# A helical minibinder against a Bacillaceae DUF5655 protein

The starting design was a 71-residue minibinder that laid two helices against a mostly helical face of its target, a DUF5655 domain-containing protein from Bacillaceae. All structures and all effects on binding were computed rather than measured.

Target: MNEIFSQYRFKPTKETTKATEYEHIISRDIIYTQNTKGINIVLHPDTAESLRLVQKSGGPVHSTALSAYPKRLNGGKTPIHYGYSFKFQSEEELDQFLKWLDDLFCCR

Starting design: QHHQTEKEKEKEKEKIIAMMIQAAEDAIEALQDLRQLRKQGASREEQRIALKLAIFFLDSLASLAERLKQQ

The predicted pose of the binder on its target:
Amino acid sequence: MNEIFSQYRFKPTKETTKATEYEHIISRDIIYTQNTKGINIVLHPDTAESLRLVQKSGGPVHSTALSAYPKRLNGGKTPIHYGYSFKFQSEEELDQFLKWLDDLFCCR
Amino acid sequence: QHHQTEKEKEKEKEKIIAMMIQAAEDAIEALQDLRQLRKQGASREEQRIALKLAIFFLDSLASLAERLKQQ
């Protein structure tokens, strides 16, 4: 798992029981994987919007583990960190997505 | 009788085809977005992102087609 990320210049920067945080070494963009849901990526809300991916996501996810991401209310009074979740059915799909993401992060 | 093995192979093929249809639909949506952005005079960067997203889905479709062909 970490080798696929490092191949596309994402280094792990924080690991919790719920998620692993990766930083792109060129752009400094942060992405996450959640540890309990198969193969997945969580994107920063601004990134998902600018890449036109919000409507193709599995929807917003809120978690205290997404500590580098902004907070938004989720039905309660206390804002919680959030991002947009994307699921993959294979490591091949993940590889293709990370390759694409790396290219975009390097050239913006 | 080995119907279960053939049934499992057919089930996997149908799953791949469904994924290909989704990728094609996503590619069409990204191209439609590009057309709209061009009509609106959106920035070169916004147009580039929409185009690259369409290319991503087309590459996904091609990869899935290769899997289906090899099965």

The binder's first helix offered Asp26, Glu29 and Asp33 to target Lys56 and Arg52, while its Lys15 and Met19 lay against target Gln89. The second helix supplied most of the hydrophobic surface, with its Leu53 and Phe56 meeting target Trp100. Each candidate was made from the best design so far, the parent, and compared with it.

## The polar edges

The first candidate, M19N/S60H, was predicted to be roughly inconsequential for binding. Met19 had rested on target Gln89 and Glu93, which the shorter Asn19 hardly reached. On the second helix, Ser60 had only grazed target Gln96, whereas His60 hydrogen-bonded to it and leaned on Glu93. Binder Lys52 also slipped off target Leu104. Gains and losses may have cancelled, and the starting design remained the parent.

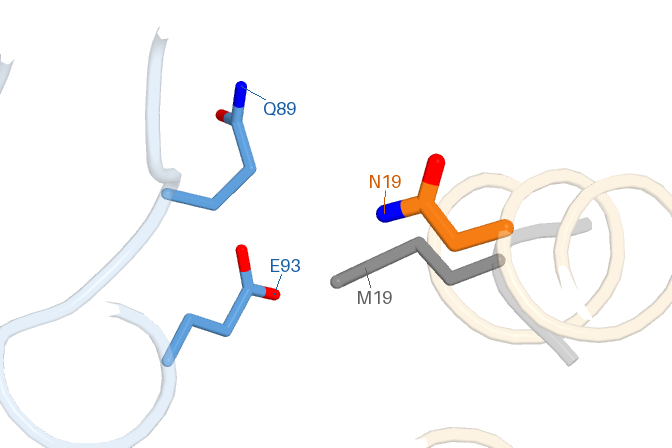
M19N beside target Gln89 and Glu93, with the old side chain gray, the new one orange and target residues blue. Dashes in these pictures mark polar contacts in a single prediction; only those that persist from model to model count as bonds in the text.

Against the parent, D26G was predicted to leave a far poorer binder. Asp26, midway along the first helix, had lain against target Lys56 in a salt bridge, and the candidate could not be placed reliably. Glycine removes the charge and also loosens a helix, so either effect could have been responsible.

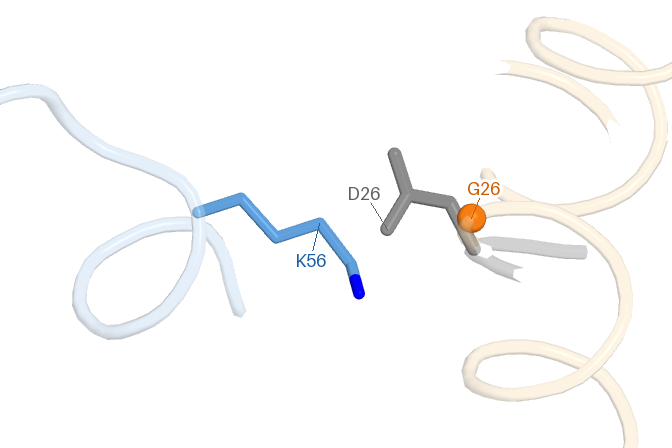
D26G beside target Lys56.

With D33E/R48S, the computed outcome was a steep decline. Asp33 had formed a salt bridge with target Arg52, while Arg48, on the second helix, only brushed target Leu104 and Cys107. No trustworthy complex emerged. Glutamate keeps the charge but may overshoot its partner, although the loss of Arg48 could equally have mattered.

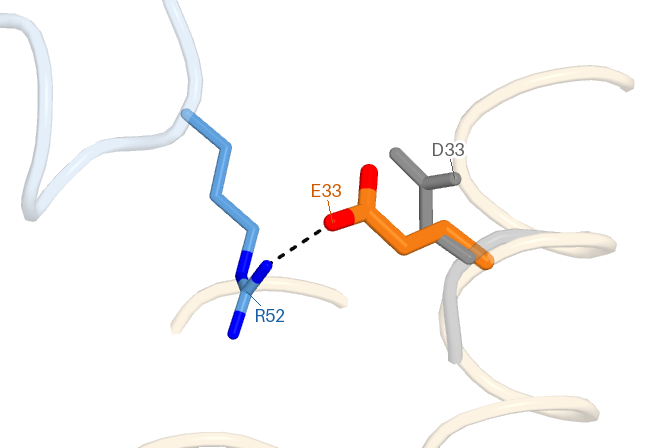
D33E beside target Arg52.

## Around target Arg52 and Trp100

L37E strongly destabilized the modelled complex. Leu37, late in the first helix, had made only glancing contact with target Arg52. An acid there might have paired with the arginine, yet no convincing arrangement was found. The leucine may serve mainly to hold the binder's own helices together.

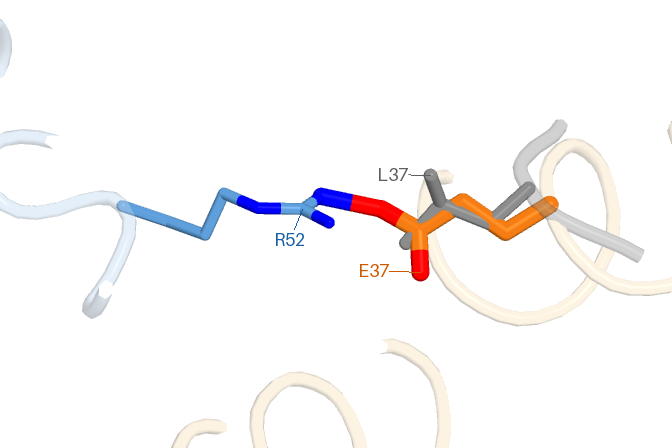
L37E near target Arg52.

After K52F, the predicted interface was much less stable. Binder Lys52, on the second helix, had made a backbone hydrogen bond to target Trp100, a salt bridge to Asp103 and nonpolar contact with Leu104. Phenylalanine cannot supply that charge, which is a possible explanation, but the candidate's placement was too uncertain to inspect.

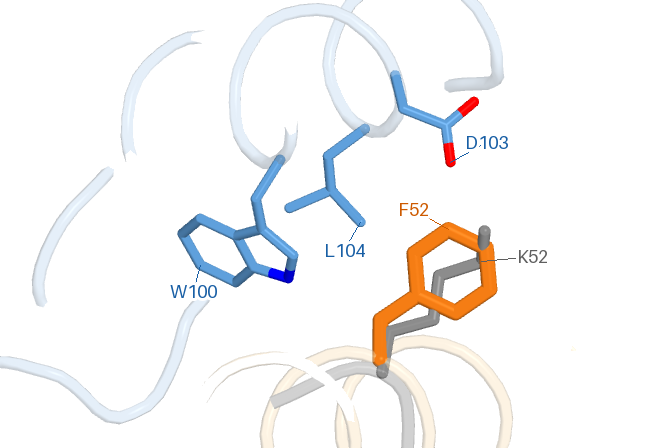
K52F with target Trp100, Asp103 and Leu104.

With A50E, the binder was expected to bind far more loosely. Ala50, on the second helix, had scarcely reached target Arg52, and the glutamate version found no dependable fit. The contacts do not explain so large a loss; perhaps a bigger, charged group could not be accommodated between the binder's helices.

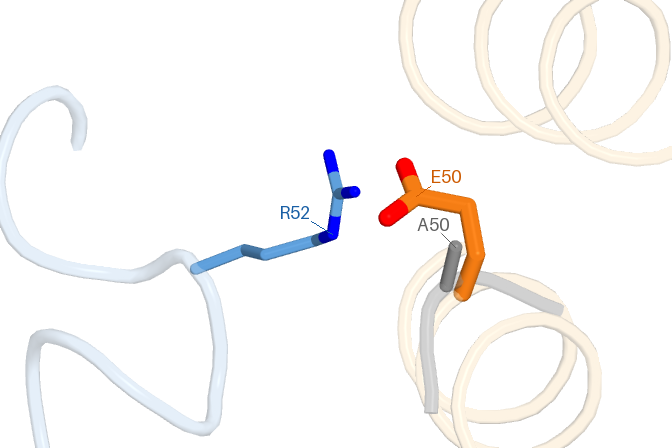
A50E near target Arg52.

K52Y/L53F was very harmful to predicted binding. Binder Leu53 had nestled among target Arg52, Leu53 and Trp100, and its neighbour Lys52 had paired with target Asp103. The aromatic replacements removed that charge and may have crowded the centre of the site. There was no reliable model, and their effects could not be separated.

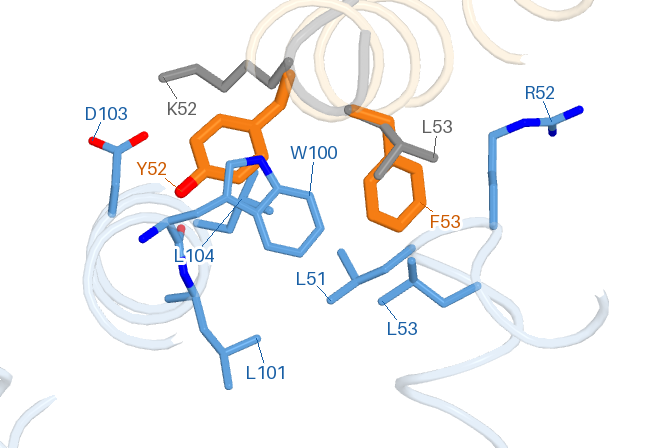
K52Y/L53F laid onto the parent's pose, with target Leu51, Arg52, Leu53, Trp100, Asp103 and Leu104.

L37G was predicted to make a much poorer binder than the parent. Only a marginal contact with target Arg52 was at stake, yet the binding geometry again became uncertain. Since glutamate and glycine both fared badly, Leu37 plausibly supported the binder's fold through its hydrophobic bulk and preference for helices.

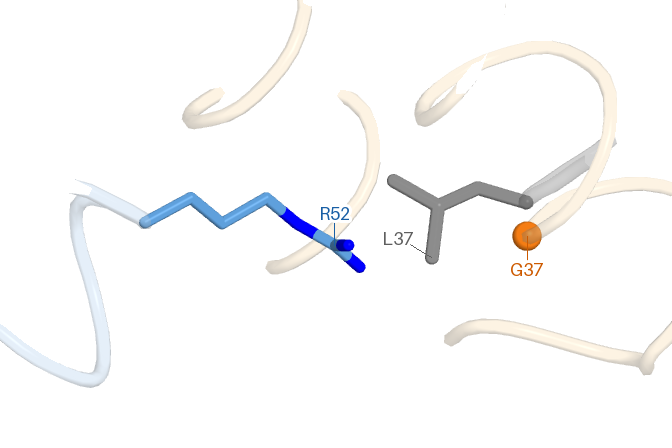
L37G near target Arg52.

## Target Lys56 and the stretch from Gln89 to Gln96

The next candidate carried M19I/E29S, and computed binding declined. Ile19 kept methionine's contact with target Gln89 but lost Glu93. Ser29 offered target Lys56 a hydrogen bond in place of a salt bridge. Binder Leu53 gained contact with that lysine, but binder Asp26 lost its salt bridge to it, and Lys15 lost its hydrogen bond to target Gln89. Weaker charge pairing was a likely contributor, though neither substitution was tested alone.

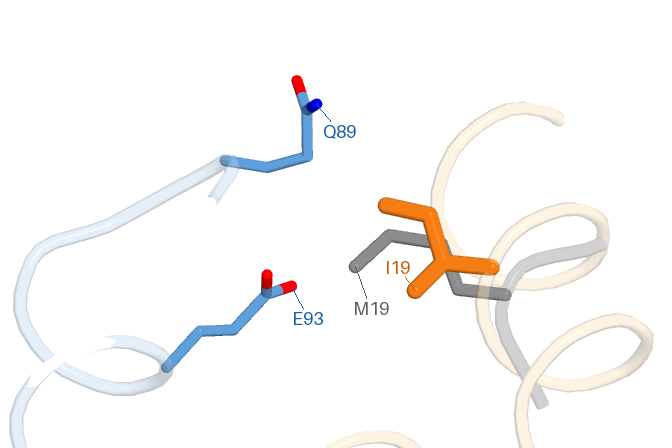
M19I beside target Gln89 and Glu93.

K15S/F57E greatly destabilized the predicted complex. Lys15 had touched and hydrogen-bonded to target Gln89, and Phe57, on the second helix, had lain against target Lys56. The candidate had no well-defined position on the target. Serine may have been too short, or glutamate a poor substitute for a ring against the lysine's hydrocarbon stem.

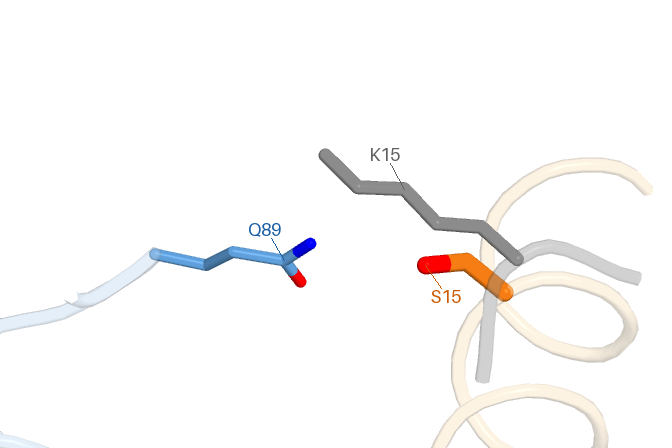
K15S beside target Gln89.

After M19R, the modelled interface was more stable. Arg19 preserved methionine's packing against target Gln89 and turned the contact with Glu93 into a salt bridge. A long stem with a positive tip appeared to suit this acidic edge, enough to outweigh the lost hydrogen bond from binder Lys15 to target Gln89. This candidate replaced the starting design as the parent.

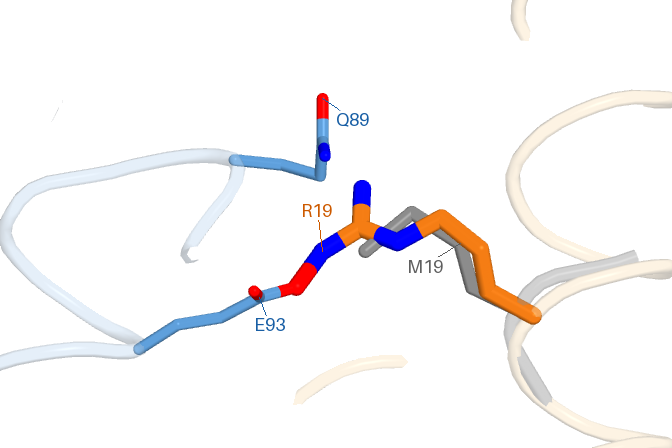
M19R beside target Gln89 and Glu93.

With F57Y/R67M, the binder was expected to hold on much more loosely. Where Phe57 had pressed against target Lys56, Tyr57 only skimmed target Leu53 and Lys56, suggesting that the hydroxyl fitted poorly. Neither arginine nor methionine at binder position 67, near the end of the second helix, made a persistent target contact, but that substitution could still have contributed.

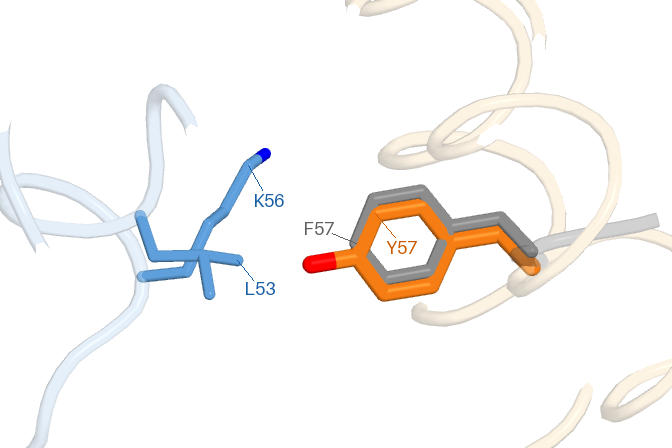
F57Y with target Leu53 and Lys56.

S63L was beneficial for predicted binding. Ser63, on the second helix, had hydrogen-bonded to target Glu92 and Gln96. Leu63 instead packed against these and Glu93, and binder Asp59 gained a backbone hydrogen bond to target Gln96. Polar side chains have nonpolar stems, and covering them was apparently worth more than serine's hydrogen bonds; leucine also favors a helix. The new parent carried M19R/S63L.

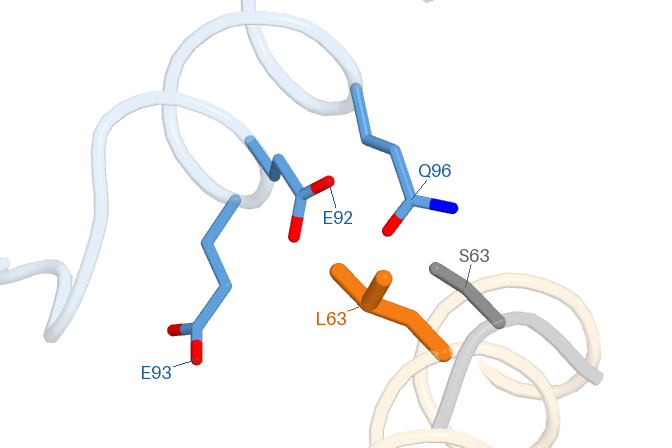
S63L among target Glu92, Glu93 and Gln96.

## The flank at target Leu51, Arg52 and Leu104

Against this parent, I49L/K52R was predicted to give a far poorer binder. On the second helix, Ile49 had contacted target Leu51 and Arg52, whereas Leu49 met Leu51 and Leu104. The new arginine kept the lysine's interactions and added packing against target Asp103, but binder Leu53 lost target Arg52. Even these conservative substitutions seem to have disturbed the fit around that target residue.

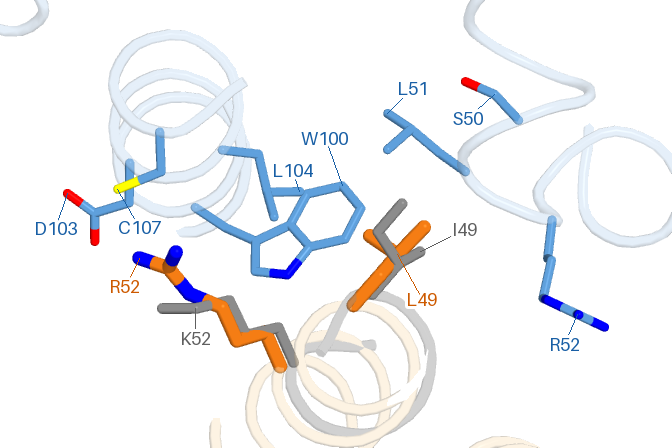
I49L/K52R with target Leu51, Arg52, Trp100, Asp103 and Leu104.

For D33W, the computed outcome was a decline. Trp33 still lay against target Arg52 but could not reproduce aspartate's salt bridge. Binder Ile49 and Leu53 also lost that arginine, and Ile49 came away from target Leu51. The large ring apparently cost both charge pairing and neighbouring packing.

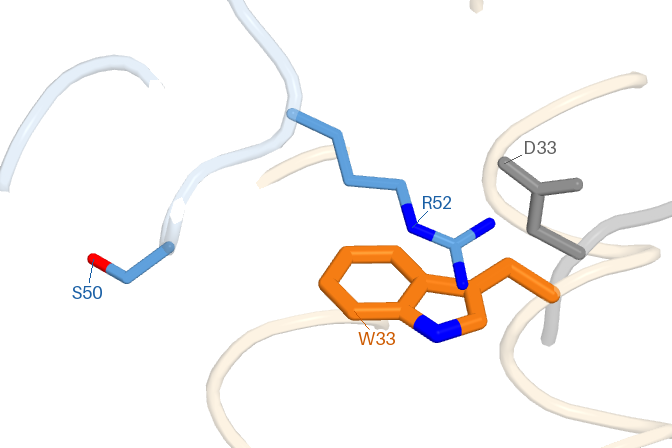
D33W beside target Ser50 and Arg52.

K52I severely destabilized the modelled complex. Ile52 retained the backbone hydrogen bond to target Trp100 and the contact with Leu104, and added packing against the tryptophan, but the salt bridge to Asp103 was gone. Binder Leu53 gained target Leu53, while binder Asp33 and Ile49 stopped packing against target Arg52. As with phenylalanine, hydrophobic surface seemed unable to replace lysine's charge and flexible shape.

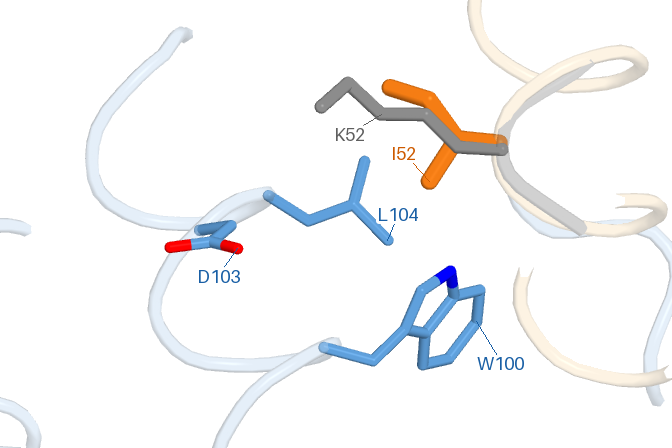
K52I with target Trp100, Asp103 and Leu104.

The predicted interface after E29N/L37F was far less stable. Asn29 gave up the salt bridge to target Lys56 and found no lasting partner. Phe37 reached target Arg52 more fully than leucine had, but binder Asp33, Ile49 and Leu53 all lost their packing there. The ring may have displaced them, though the missing charge could also explain the result.

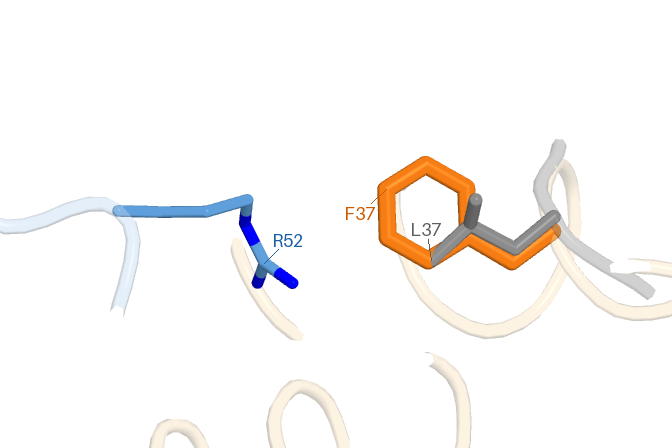
L37F beside target Arg52.

## The target helix from Glu93 to Trp100

After F56Y/S60M, the binder was expected to bind more tightly. Tyr56 kept phenylalanine's contacts with target Phe97 and Trp100 but let go of Gln96, as did the backbone hydrogen bond from binder Asp59. Where Ser60 had hardly reached target Gln96, Met60 settled against Glu93. Methionine may have filled space that serine left empty, but the gain belonged to the pair, and both were kept.

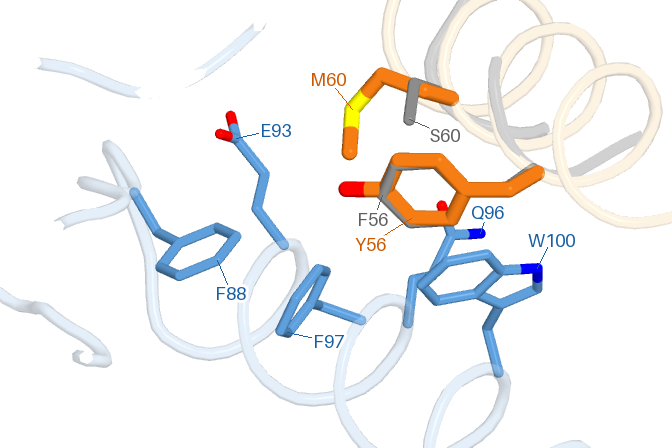
F56Y/S60M with target Phe88, Glu93, Gln96, Phe97 and Trp100.

## The whole interface

The best design carried M19R/F56Y/S60M/S63L. It was predicted to bind far better than the start, with a confidently modelled interface.

Final design: QHHQTEKEKEKEKEKIIARMIQAAEDAIEALQDLRQLRKQGASREEQRIALKLAIYFLDMLALLAERLKQQ

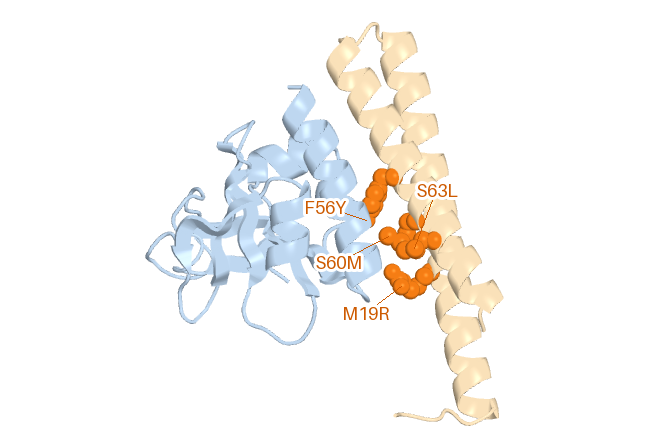
The final complex, with the target pale blue, the binder pale orange and side chains that differ from the start as orange spheres.

The predictions favored a hydrophobic second helix bordered by matched charges. At the centre, that meant binder Ile49 and Leu53 against target Arg52, an aromatic ring at position 56 against target Phe97 and Trp100, and Phe57 against target Lys56. Larger nonpolar side chains suited the surface around target Glu93: leucine at binder position 63 and, at least alongside Tyr56, methionine at 60.

Around this core, the models favored acids at binder positions 26 and 29 for target Lys56, Asp33 for target Arg52, Lys52 for target Asp103 and Arg19 for target Glu93. In the final complex, binder Arg67 also engaged target Ser90, Glu92 and Glu93, and binder Arg48 rested on target Cys107. The substitutions to avoid, by these predictions, were those that removed the paired charges, disturbed the packing around target Arg52, or put glutamate or glycine at binder position 37 or glutamate at 50, where little contact with the target did not mean freedom to change.